The target was a CBS domain-containing protein from Gammaproteobacteria.

Target sequence: MHVADIMTTRLATIAMDDRLETIKEIFDQAPFRHLLVVEEGELVGVLTDTDLFQALSPYLGSQTEQLRDVQTLHKRAHQVMTRHPITVSPRMSLQAAASLMLDKGVSCLPVLDNGELVGIVTWKDLLRACINQGCFQG

Starting nanobody (VHH) binder, numbered sequentially rather than by an antibody scheme: EVQLVESGGGLVQTGDSLRLSCAASGSTREFDSMAWFRQAPGKQRELVARVFWFGVTSYADFAKVRFTISRDTAKQTVYLQMSSLRPEDTAVYYCAVFIGADQYWGQGTQVTVSS

Backbone model:
Amino acid sequence: MHVADIMTTRLATIAMDDRLETIKEIFDQAPFRHLLVVEEGELVGVLTDTDLFQALSPYLGSQTEQLRDVQTLHKRAHQVMTRHPITVSPRMSLQAAASLMLDKGVSCLPVLDNGELVGIVTWKDLLRACINQGCFQG
Amino acid sequence: EVQLVESGGGLVQTGDSLRLSCAASGSTREFDSMAWFRQAPGKQRELVARVFWFGVTSYADFAKVRFTISRDTAKQTVYLQMSSLRPEDTAVYYCAVFIGADQYWGQGTQVTVSS
Repeated sequence: MHVADIMTTRLATIAMDDRLETIKEIFDQAPFRHLLVVEEGELVGVLTDTDLFQALSPYLGSQTEQLRDVQTLHKRAHQVMTRHPITVSPRMSLQAAASLMLDKGVSCLPVLDNGELVGIVTWKDLLRACINQGCFQG
Repeated sequence: EVQLVESGGGLVQTGDSLRLSCAASGSTREFDSMAWFRQAPGKQRELVARVFWFGVTSYADFAKVRFTISRDTAKQTVYLQMSSLRPEDTAVYYCAVFIGADQYWGQGTQVTVSS
């Protein structure tokens, strides 16, 4: 099996200048935890719910919220995203993709085919494929 | 090729409402999201509202109370309902659709709000 067989092709993409407020609204409502940052037809970064959490004030929505806490929502995607994300080919094996995630300490891999963004594969996708193939059988 | 046709712009008075429409055609792929942007003279283009394929909507601060984005998936059409219009809403409003990293833009429709 290869990355193309299990990757997600309906993507959630945002722009470099999107505010964290918009990104928070997406993560509050969506089941996925990774956003792809694109600019002028090219993948430029990846932004996770962890990236968002660490960039926002811990006092947002609390009784002690102040104006400076609300201002953290005005930060832009490019200020918090991971630049130059590690990417894979749709033809990469699932074993190689899993090894790459572990070796590089990343939880998702954007998929490029000849420079074009075609999908994303996550550690959950790999785990699901492994379960479906019976990889935990004795 | 994806083609976008905006309509519904015009000259209105402060406090009026307008509904913008954008019909998309020419794509064999499903859109990841559809959006409205606007550009006033001498300013940078800015997001007004966006709707994703999974149903989530997102709005700029100035739009959150007064504007509503919606889509008709069967017609591949996105709408922007604008209410309580103000002179600072005067701009060219652009429809955009997103497929992966690709963006497709309409020609824009002028909205002018007089006092």

No binding measurements were used here; all structures and outcomes were predicted.

## Round 1: F52R

With F52R in CDR2, predicted binding came out much weaker than for the starting design. Binder Phe52 had packed against target Ile26. Arginine kept that contact, formed a salt bridge with target Asp18 and hydrogen-bonded to the Thr13 backbone. However, the pose shifted and binder Asp32 lost its salt bridge with target Arg10. This partly hydrophobic site probably suited an aromatic ring better than a charge.

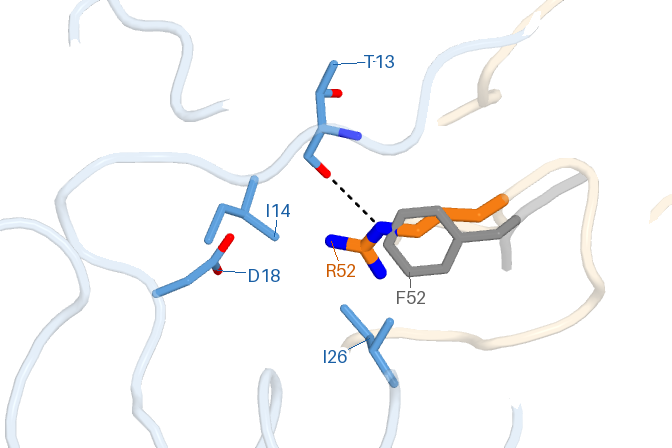
F52R near target Thr13, Ile14, Asp18 and Ile26, with the old side chain gray, the new one orange and target residues blue. The close-ups each come from a single predicted structure, whose polar contacts are dashed; the text follows the consensus of the predictions, so the two can differ.

## Round 2: D102N

According to the structural model, D102N in CDR3 increased binding, and the variant became the running best. Neither residue touched the target consistently, so contacts did not explain the gain. Removing a negative charge may have helped near an acidic part of the target.

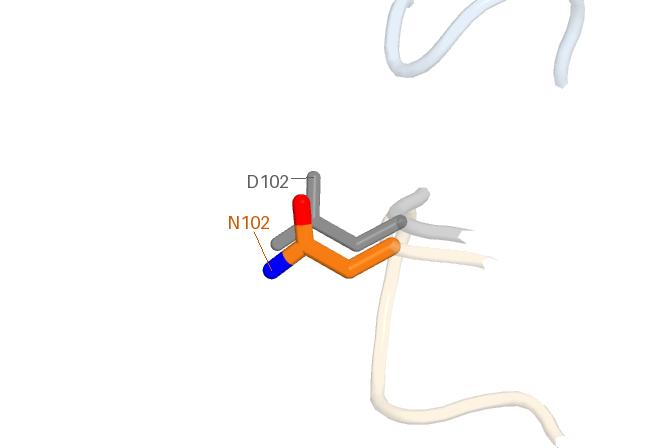
D102N, with no target residue close enough to be drawn.

## Round 3: R50H

When R50H was made in CDR2, the binder was predicted to bind worse. In the running best, Arg50 formed a salt bridge with target Asp18 and a hydrogen bond to Thr22. Histidine, shorter and mostly uncharged, only grazed target Thr13, and binder Ser58 lost its hydrogen bond to the target's Thr22 backbone. The position appeared to need arginine's reach and charge.

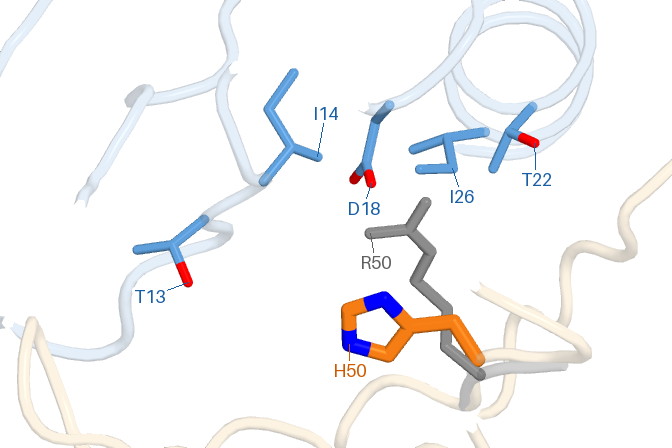
R50H near target Thr13, Ile14, Asp18, Thr22 and Ile26.

## Round 4: F31I + D32N

With F31I + D32N in CDR1, computed binding came out stronger, and both swaps were carried forward. Binder Ile31 kept the backbone hydrogen bond that Phe31 had made to target Arg10. Binder Asp32 had formed a salt bridge with Arg10 and hydrogen-bonded to the target's Leu11 backbone; Asn32 instead lay against target Thr13, bonding to its side chain and backbone. An amide can both donate and accept hydrogen bonds, which may have suited this loop. The pose shifted, and binder Phe52 moved from target Ala12 to Ile14. This round alone could not apportion the gain between the swaps.

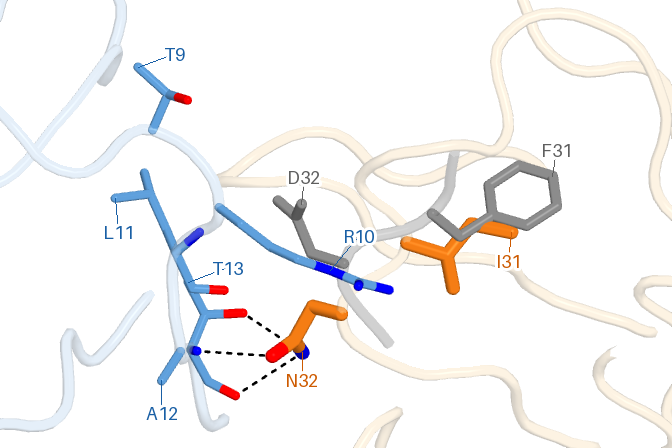
F31I + D32N near target Thr9, Arg10, Leu11, Ala12 and Thr13.

## Round 5: G100N

In the model, G100N in CDR3 decreased binding. Asparagine retained the backbone hydrogen bond from binder Gly100 to target Thr13 and added bonds to the Thr9 and Leu11 backbones. Binder Glu30, however, lost its hold on target Arg10. A side chain here may have disturbed the neighboring CDR1 contacts.

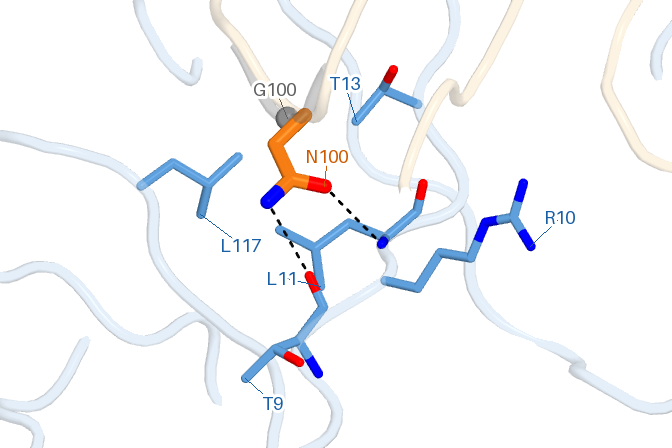
G100N near target Thr9, Arg10, Leu11, Thr13 and Leu117.

## Round 6: V56G + A101P

Once V56G + A101P was introduced, the binder was expected to bind worse. Val56 in CDR2 had rested on target helix residues Glu25, Ile26 and Gln29, whereas glycine only brushed Gln29. Ala101 in CDR3 had packed against target Val38, Gly41 and Leu117, and proline lost Val38. Binder Glu30 and Ile31 also let go of target Arg10. Reduced packing at either site could have contributed.

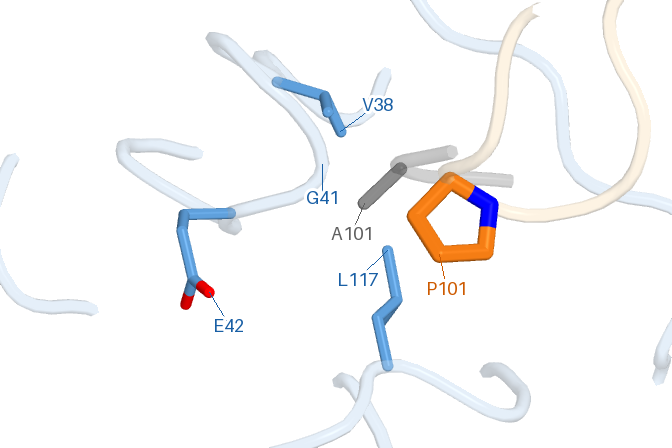
A101P near target Val38, Gly41, Glu42 and Leu117.

## Round 7: R50Y + A101Q

With R50Y + A101Q, predicted binding came out far weaker than for the running best. Binder Tyr50 replaced the salt bridge to target Asp18 with a hydrogen bond. Binder Gln101 left alanine's site on target Val38, Gly41 and Leu117 for Glu116, and binder Asn32 lost its bond to the target's Thr13 backbone. Lost charge pairing and lost nonpolar packing were both plausible causes.

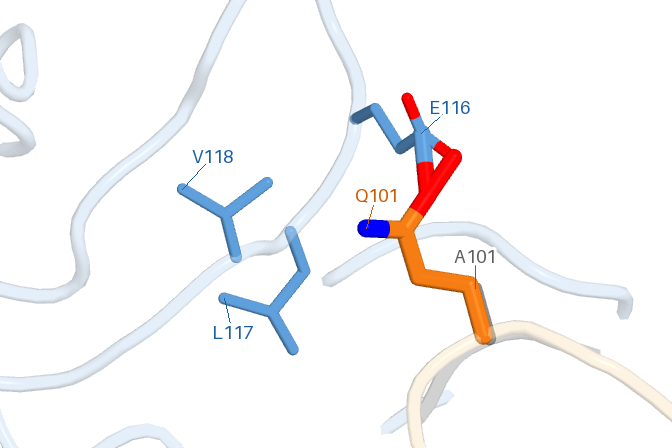
A101Q near target Glu116, Leu117 and Val118, with the old binder laid onto the new pose.

## Round 8: I31N + R50P

According to the model, I31N + R50P sharply decreased binding. No reliable pose emerged, so new contacts could not be assigned. Previously, the binder's Ile31 backbone had bonded to target Arg10, and binder Arg50 had paired with target Asp18. Proline could not supply that charge and may have distorted the strand, although its effect was not isolated.

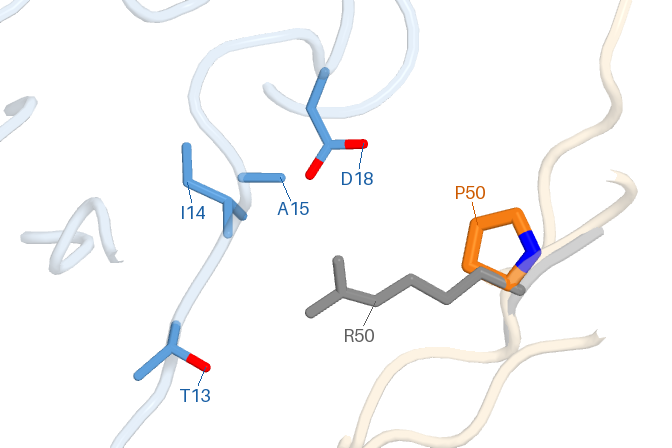
R50P near target Thr13, Ile14, Ala15 and Asp18, with the variant laid onto the earlier design's pose.

## Round 9: S58D

When S58D was made in CDR2, the binder was predicted to bind better, and this became the running best. Serine had only packed against target Thr22; aspartate also hydrogen-bonded to it. Elsewhere, the binder's Arg29 backbone gained a bond to target Arg10, while binder Lys64 lost its salt bridge with target Glu21. The new hydrogen bonds apparently outweighed that loss and the like charge of nearby target Asp18.

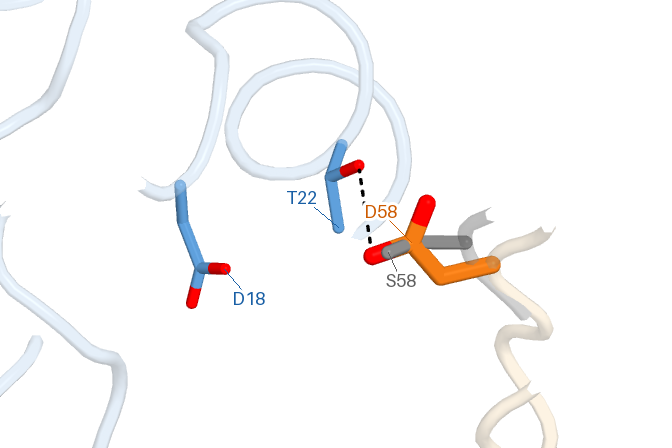
S58D near target Asp18 and Thr22.

## Round 10: E30W

With E30W in CDR1, computed binding came out about equal to the running best, and the swap was not kept. Binder Glu30 had hydrogen-bonded to target Thr9 and packed against Thr9 and Arg10; tryptophan touched only Arg10. The binder's Arg29 and Ile31 backbones lost their bonds to Arg10, but its Trp53 gained one to the target's Leu11 backbone and its Lys64 paired with target Glu21 again. These changes seemed to cancel.

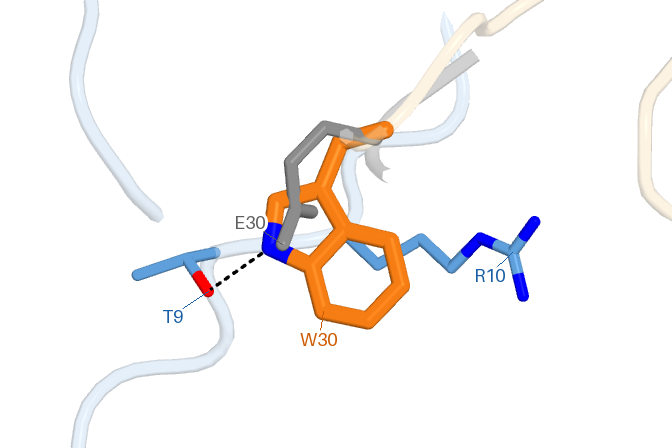
E30W near target Thr9 and Arg10.

## Round 11: E30S + D58E

The model indicated that E30S + D58E decreased binding. Binder Ser30 lost glutamate's contacts with target Thr9 and scarcely reached Arg10. Binder Glu58 stayed against target Thr22 and near the like-charged Asp18, but lacked aspartate's hydrogen bond to Thr22. Either swap could have been responsible.

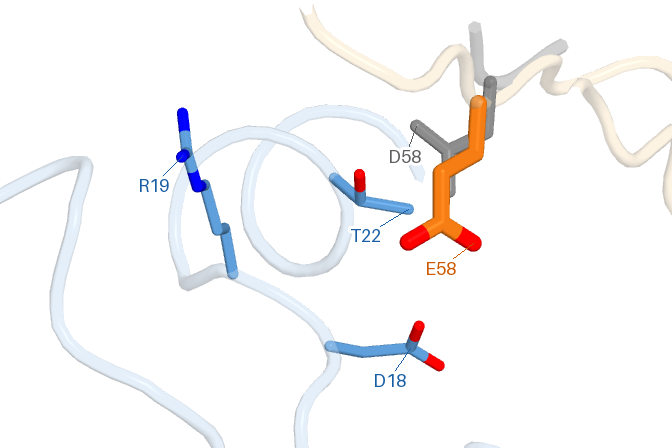
D58E near target Asp18, Arg19 and Thr22.

## Round 12: A101E

Given A101E, the binder was expected to bind much worse. Glutamate kept alanine's contacts with target Val38, Gly41 and Leu117 and added a hydrogen bond to the Leu117 backbone, but binder Gly100 lost its backbone bond to target Thr13. A larger, acidic side chain probably fitted poorly on a nonpolar patch flanked by target Glu42 and Glu116.

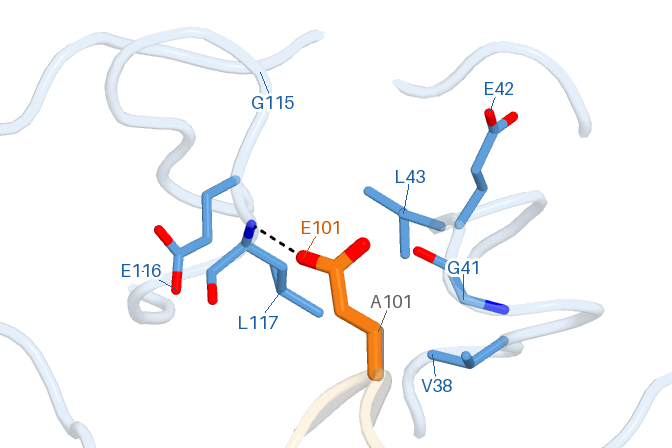
A101E near target Val38, Gly41, Glu42, Leu43, Gly115, Glu116 and Leu117.

## Round 13: D58Y

With D58Y, predicted binding came out far weaker than for the running best. Tyrosine removed the like-charge pairing with target Asp18 and still packed against Thr22, but no longer hydrogen-bonded to it. Binder Glu30 lost its packing on target Thr9 and Arg10, and binder Asn32 traded its bond to the target's Thr13 backbone for one to Leu11. The bulky ring may have unsettled the wider interface.

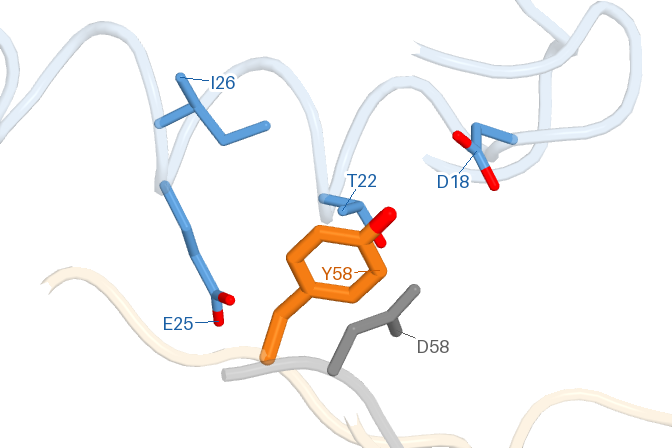
D58Y near target Asp18, Thr22, Glu25 and Ile26.

## Round 14: D58K

According to the structural model, D58K decreased binding. Lysine gave up aspartate's contacts with target Thr22 and formed a salt bridge with Asp18, while binder Arg50 lost its own bridge to that residue. Binder Asn32 also loosened from target Thr13. The complementary charge thus seemed to displace an existing interaction rather than add to it.

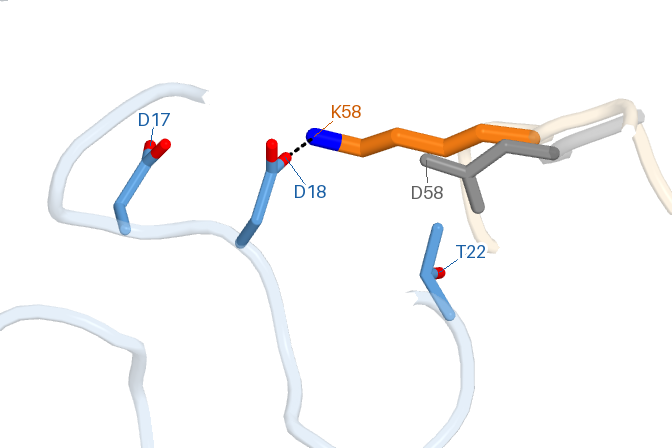
D58K near target Asp17, Asp18 and Thr22.

## Round 15: N32D

When N32D restored the original residue, the binder was predicted to bind worse. Aspartate abandoned asparagine's hydrogen bonds with target Thr13 and returned to Leu11. New salt bridges, from binder Arg29 to target Glu116 and binder Glu30 to target Arg10, evidently did not compensate. This single reversal supported a contribution from Asn32 in round 4, while that of Ile31 remained unresolved.

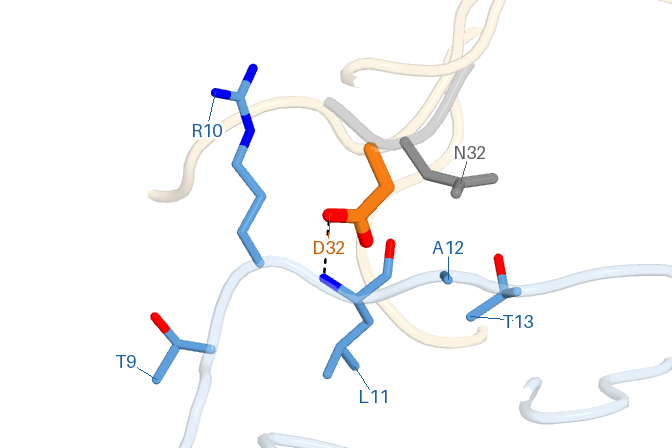
N32D near target Thr9, Arg10, Leu11, Ala12 and Thr13.

## Final design and target preferences

The best design overall came from round 9 and carried F31I + D32N + S58D + D102N. It was predicted to bind far better than the starting design, with a confidently modelled interface.

Final sequence: EVQLVESGGGLVQTGDSLRLSCAASGSTREINSMAWFRQAPGKQRELVARVFWFGVTDYADFAKVRFTISRDTAKQTVYLQMSSLRPEDTAVYYCAVFIGANQYWGQGTQVTVSS

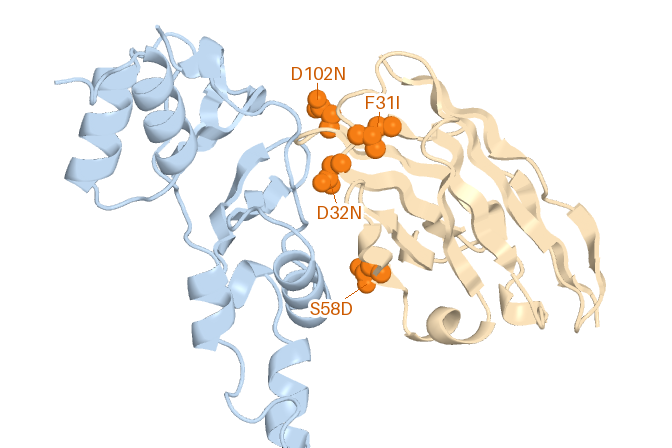
The final complex, with the target pale blue, the binder pale orange and side chains that differ from the start as orange spheres.

Along the target's Thr9 to Thr13 loop, the predictions favored hydrogen bonding: binder Asn32 and the Gly100 backbone engaged Thr13, and the Arg29 and Ile31 backbones engaged Arg10. Binder position 30 tolerated either glutamate or tryptophan. Target Asp18 was best served by the long, positive Arg50, and Thr22 by a short hydrogen-bond acceptor, Asp58.

Around target Ile26, the favored binder residues were hydrophobic: Phe52, Val56 and the untested Phe54. The patch of target Val38, Gly41 and Leu117 suited the small, nonpolar Ala101, with neutral Asn102 preferred beside it.

The predictions argued against replacing binder Arg50, placing arginine at 52, aspartate at 32 or asparagine at 100, and enlarging the side chains at 58 or 101. New salt bridges or hydrogen bonds generally brought no predicted benefit when contacts with the target's Arg10 or Thr13 were lost along the way.